User: The target is an ANTAR domain-containing protein from Streptomyces.

Target sequence: MALSGLSGCPSLEPLSVTDLAQDVRRLCAENERLQRALTADAVRNQAVGVLAVLGRVTAEDACRVLREVAQRTGTGLDDLAAGVVRFAQGGDLPDEELGELRRVLDRFTGDARGQEQATTGT

Starting nanobody: EVQLQASGGGLVQPGGSLRLSCAASGISVEKYNVSWYRQAPGKQREVVATILPLGVANYQDSVEGRFTISRDMAKNTVYLQMNSLKPEDTAVYFCNARKPGNPSQNYWGQGTQVTVSS

Advisor: Every structure and outcome here is computed rather than measured, with each effect judged by comparing predicted interfaces.

User: With each chain numbered sequentially, the first trial makes A57I in the binder's CDR2 and K99R in CDR3. The backbone of A57 hydrogen-bonds to target R56, and K99 bonds to the backbone of target G91. What happens?

Advisor: Predicted affinity is about the same, so the starting design remains the reference, the best design so far. The pose shifts, and I57 only grazes the target. R99 keeps the bond to target G91 and adds a salt bridge to target D92, so a gain and a loss may cancel.

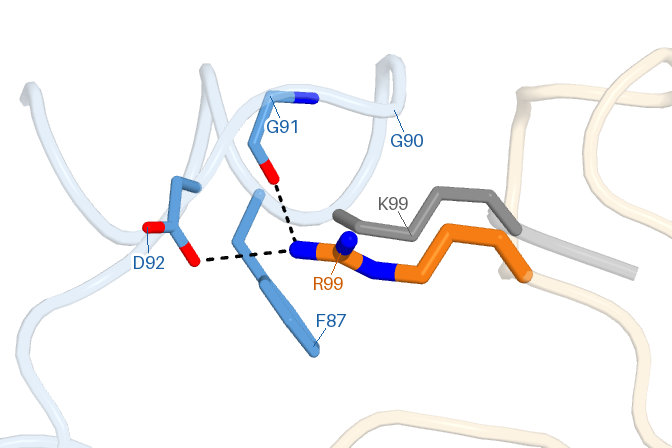
K99R near target F87, G90, G91 and D92, with the old side chain gray, the new one orange and target residues blue. Throughout, dashed lines are the polar contacts of just the one model drawn; the text counts only contacts that most of the models share.

User: What about L52Y with L54I? Binder L52 brushes target L54, while binder L54 rests against target L54, R102 and L105.

Advisor: The pair comes out far behind the reference in the prediction. No reliable pose emerges, so contacts cannot explain it. A bulky ring at 52 or branching near the backbone at 54 might spoil the fit of CDR2.

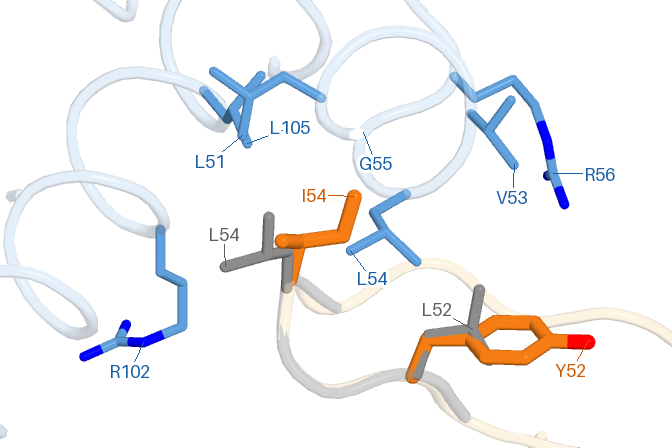
L54I and L52Y laid onto the earlier design's pose, near target L54, R102 and L105.

User: Next come L54F, A57T and N58D. Binder L54 has those same packing contacts, and A57 and N58 both hydrogen-bond to target R56.

Advisor: Predicted affinity decreases sharply, and the binder cannot be placed with confidence. Phenylalanine may be too large for the leucine's site, but the three replacements cannot be judged separately.

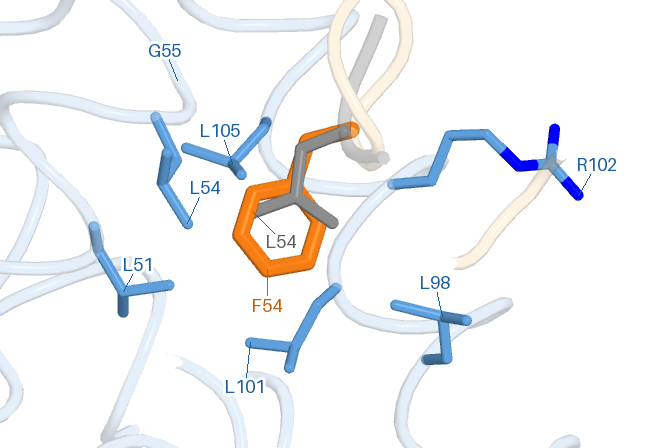
L54F among target L54, L98, R102 and L105.

User: And G101Q alone? This CDR3 glycine lightly touches target A88, Q89 and G90.

Advisor: It is a poorer predicted binder than the reference, with no dependable pose. Glycine allows backbone angles and close approaches that other residues resist, and the loop may need that freedom.

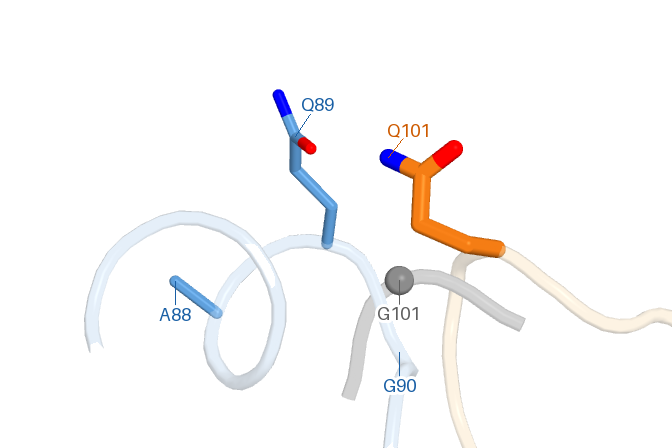
G101Q beside target A88, Q89 and G90.

User: How do V56L, K99N and G101H fare? Binder V56 lies against target L54, G55 and R56, K99 bonds to target G91, and G101 skims target A88 to G90.

Advisor: They underperform heavily in silico, leaving the pose uncertain. Losing the glycine plausibly contributes again, and asparagine may be too short to reach the backbone that lysine contacts.

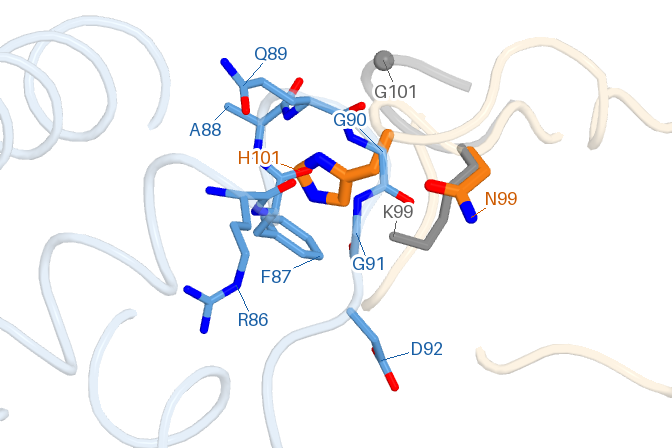
G101H and K99N laid onto the earlier design's pose, along target R86 to D92.

User: What of E30D, L52H and P100S? In CDR1, E30 touches target L98 and forms a salt bridge with target R102. Binder L52 grazes target L54, and P100 shares a backbone hydrogen bond with target G90.

Advisor: This is a much poorer predicted binder, without a trustworthy pose. A shorter acid, a ring at 52 or a looser CDR3 could each be responsible.

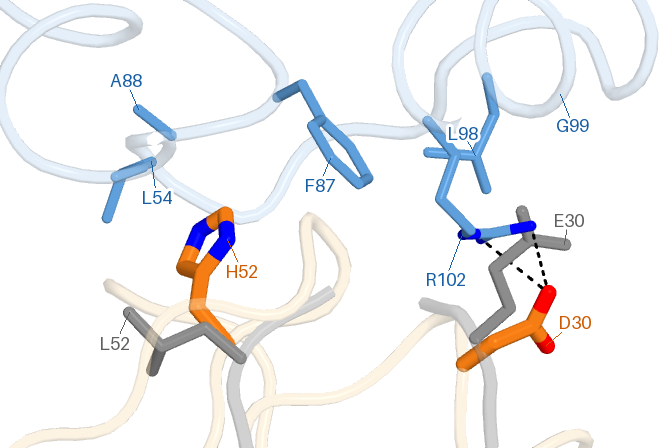
E30D and L52H with target L54, F87, L98 and R102.

User: Does L52R alone matter, given how lightly the leucine touches target L54?

Advisor: Predicted affinity falls steeply, and no convincing pose is found. A lightly contacting position can evidently still be sensitive, perhaps because there is too little room for a long, charged side chain.

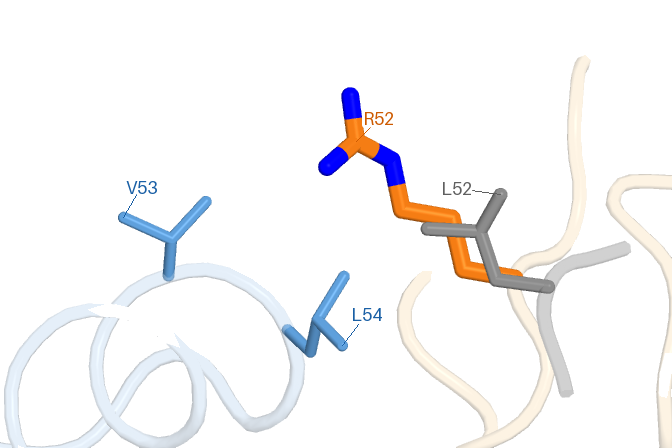
L52R next to target V53 and L54.

User: Suppose A57I and K99R return with S104A. A57 and K99 bond to target R56 and G91 respectively, and S104 has no lasting contact.

Advisor: The result is level with the reference, which is still the starting design. R99 again adds a salt bridge to target D92, while I57 loses the bond to target R56. Binder A104 makes no stable contact and seems to matter little.

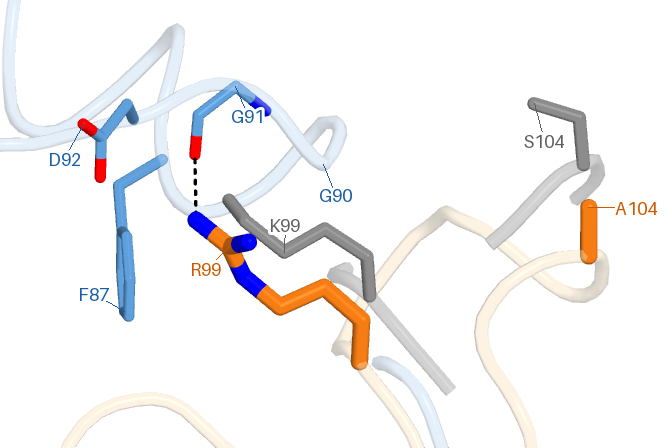
K99R and S104A, with target F87, G90, G91 and D92.

User: Now N58D with P100L. N58 hydrogen-bonds to target R56, and P100 pairs its backbone with target G90.

Advisor: This design outperforms the reference in silico and takes its place. D58 forms a salt bridge with target R56, although binder A57 loses its bond to that arginine. L100 keeps the backbone bond and nestles against target L54, F87 and A88. Both charge pairing and hydrophobic burial could help, and neither is isolated here.

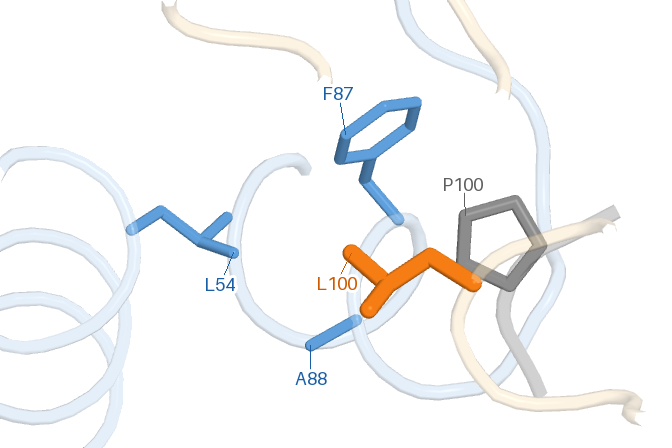
P100L with target L54, F87 and A88.

User: From that reference, what do D58N and K99E do? D58 pairs with target R56, while K99 lies on target G90 and bonds to G91.

Advisor: They come out far behind in the prediction, with no reliable pose. The reversion removes the charge that pairs with target R56. Since earlier designs dock with N58, glutamate at 99 is also suspect: it cannot donate lysine's hydrogen bond and may repel target D92.

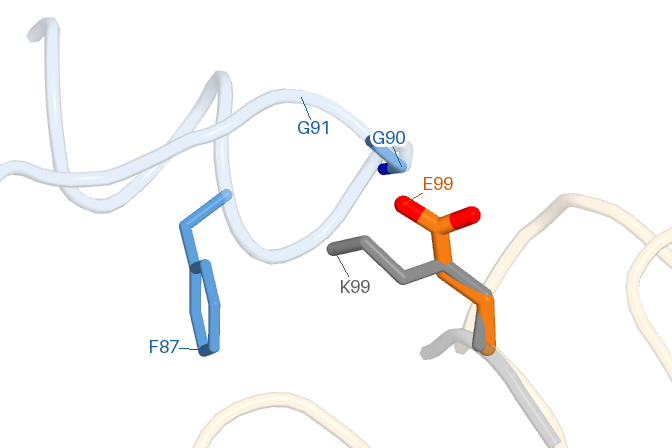
K99E laid onto the earlier design's pose, near target F87, G90 and G91.

User: What about I51H? Binder I51 has no consistent contact with the target.

Advisor: Predicted affinity decreases. H51 has none either, but other contacts move: binder K31 leaves target L98, binder L54 leaves target R102, and binder E30 nears the like-charged target D95. The isoleucine may support the binding loops from within the nanobody.

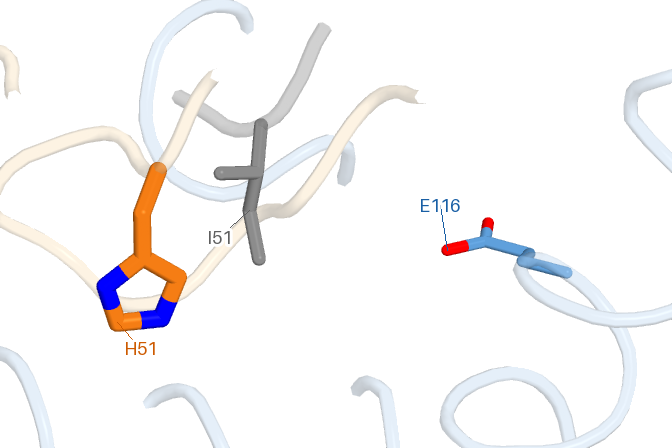
I51H with target E116.

User: How do A57I and K99R behave on this reference? Here A57 shares a backbone bond with target A112, and K99 contacts target G90 and G91.

Advisor: The prediction is essentially unchanged, so neither is kept. R99 retains the lysine's contacts and adds packing against target F87. However, the pose shifts, I57 loses the backbone bond and binder L54 parts from target R102, possibly offsetting that gain.

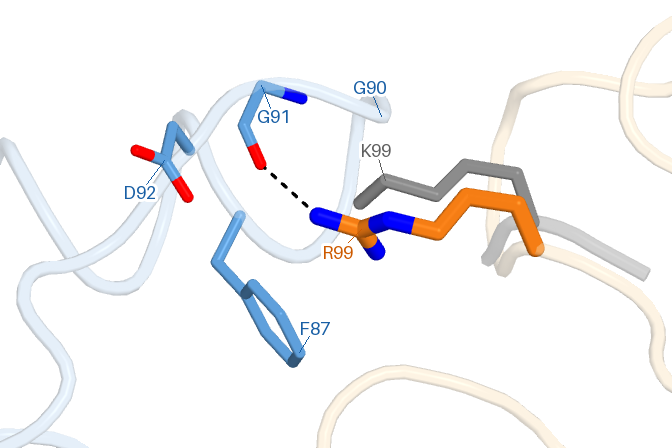
K99R beside target F87, G90, G91 and D92.

User: Next are L54Y and L100W. Binder L54 sits against target L54, L98, R102 and L105, with a backbone bond to R113. L100 contacts target L54, F87, A88 and G90.

Advisor: The variant underperforms by a wide margin in silico and cannot be placed reliably. One or both aromatic rings may overfill a site that accommodates leucine.

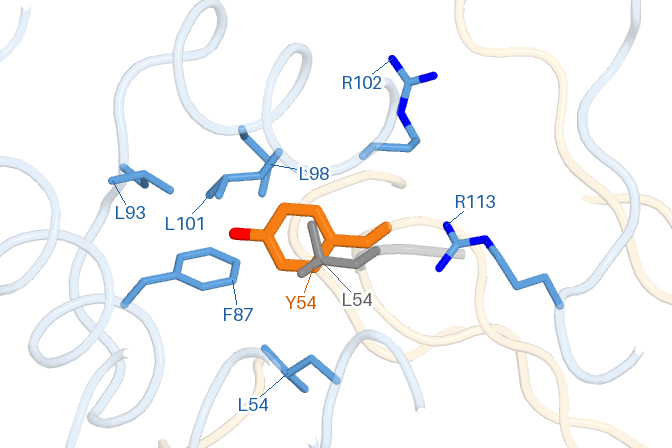
L54Y laid onto the earlier design's pose, among target L54, L98, R102 and R113.

User: And L52N alone? The leucine still only brushes target L54.

Advisor: Predicted affinity increases, making this the reference. N52 hydrogen-bonds to the backbone of target L54, and binder A57 regains its bond to target R56. Binder K31 and L54 lose packing against target L98 and R102 respectively, and binder E30 nears target D95. A compact amide seems to suit this spot by reaching a backbone group that leucine cannot bond to, without the bulk of arginine, histidine or tyrosine.

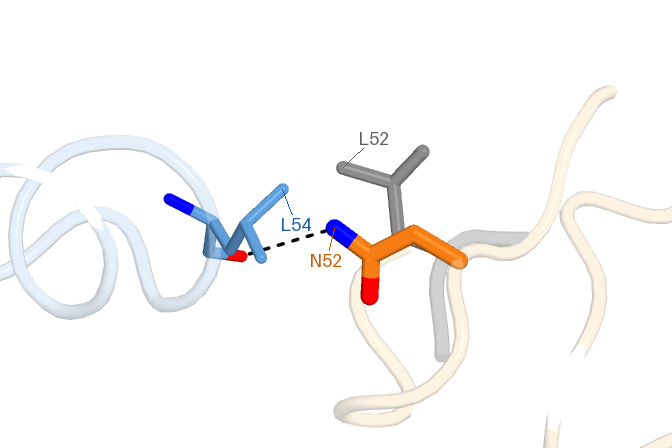
L52N beside target L54.

User: What follows from E30R with G101L? E30 touches target L98 and pairs with R102, but lies near target D95. G101 skims target A88 to G90.

Advisor: The design is a far poorer predicted binder. R30 loses the salt bridge and scarcely reaches the target. Binder L101 packs against target A88 and Q89 and gains a backbone bond to A88, but L100 loses its bond to target G90. The new contacts apparently fail to repay those lost.

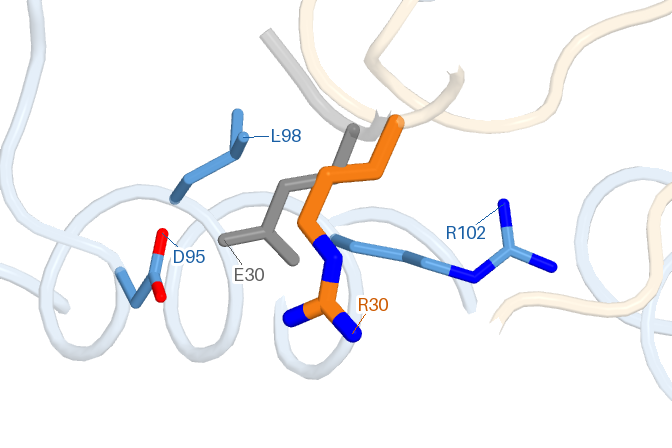
E30R near target D95, L98 and R102.

User: Consider E30I, A57K and L100P. E30 has those same contacts, A57 bonds to target R56, and L100 meets target L54, A88 and G90.

Advisor: They roughly tie with the reference in the prediction and are not carried forward. I30 keeps target L98 without the salt bridge, and P100 keeps only the backbone bond. K57 hydrogen-bonds to the backbones of target R113 and Q115, and binder K31 gains packing against target F87, which may compensate.

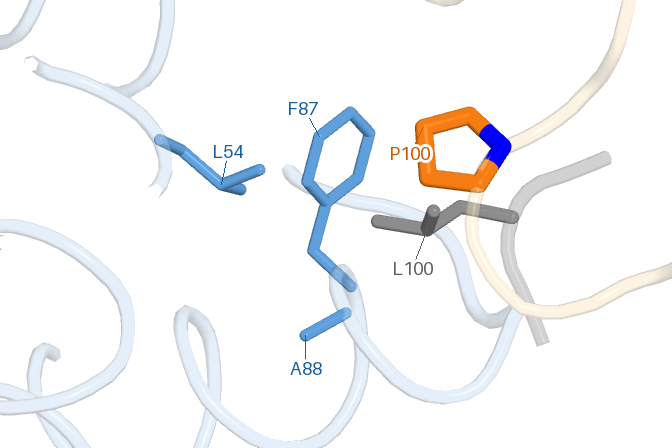
L100P with target L54, F87 and A88.

User: How about D58F with G101F? D58 has its salt bridge to target R56, and G101 lightly meets target A88 to G90.

Advisor: A large decrease in predicted affinity follows. F58 lies against target R56 and F101 against target A88 and Q89, but the salt bridge is gone, as is the bond from binder K99 to target G91. Added packing seems a poor substitute for these polar links.

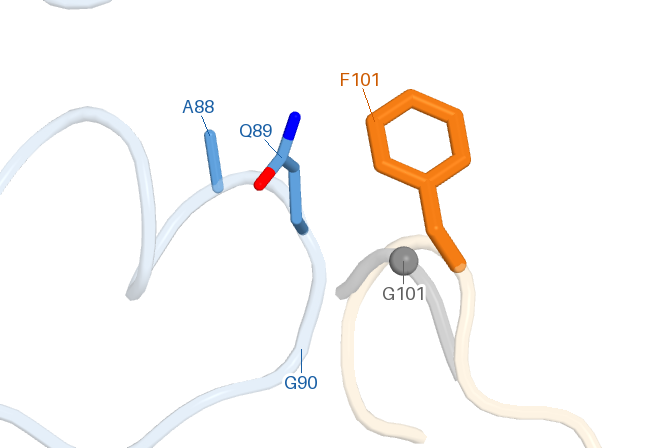
G101F beside target A88, Q89 and G90.

User: What do G55Q, A57I and Q105L give? Binder G55 and Q105 lack stable target contacts, and A57 bonds through its backbone to target R56.

Advisor: Together they come out ahead in the prediction and become the reference. Q55 lightly touches target R102 and the stretch from A112 to E116, I57 shares a backbone bond with target A112, and binder L105 makes no lasting contact. Binder K31 gains packing against target D92 and a bond to the backbone of target L93. Earlier designs with A57I only tie, so Q55 may help engage the target's tail, but no replacement can take sole credit.

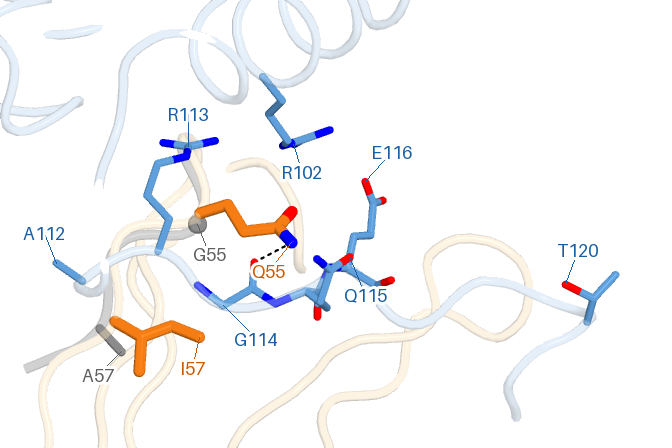
G55Q and A57I with target R102 and A112 to E116.

User: Which design is best overall?

Advisor: It is this reference, carrying L52N, G55Q, A57I, N58D, P100L and Q105L. It far outperforms the starting design in silico, and its interface is predicted with confidence.

Final sequence: EVQLQASGGGLVQPGGSLRLSCAASGISVEKYNVSWYRQAPGKQREVVATINPLQVIDYQDSVEGRFTISRDMAKNTVYLQMNSLKPEDTAVYFCNARKLGNPSLNYWGQGTQVTVSS

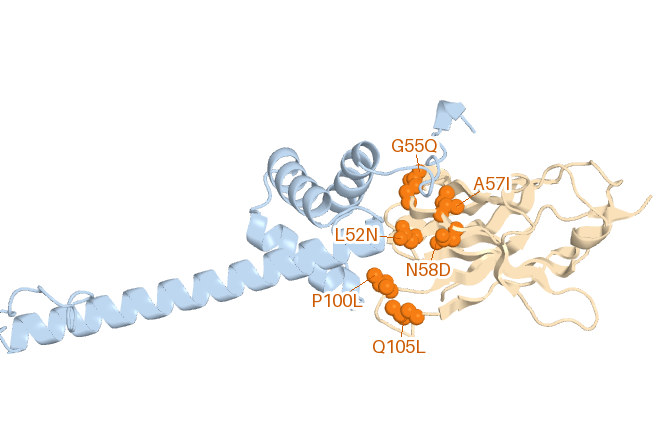
The whole final complex, with the target pale blue, the binder pale orange and side chains that differ from the start as orange spheres.

User: What does this target want from a binder?

Advisor: The predictions favor moderately sized hydrophobic side chains surrounded by well-placed polar groups. Binder P53, L54, V56 and L100 cover the surface around target L54, G55, F87, A88 and L105. Beside them, the favored residues are a small amide at binder 52 for the target backbone, an acid at 58 for target R56, and lysine or arginine at 99 for the backbone of target G91. Binder 57 and 100 supply backbone hydrogen bonds, and 57 tolerates varied side chains. In CDR1, K31 pairs with target D92 and D95, though it is never varied, and E30 pairs with target R102, a link that one tied design does without.

The predictions disfavor arginine at binder 52, histidine in place of I51, and giving up the glycine at 101. Designs with aromatic rings at binder 52, 54, 58 or 100, or with reversed charge at 30 or 99, also fall far behind, although those warnings rest on combined replacements.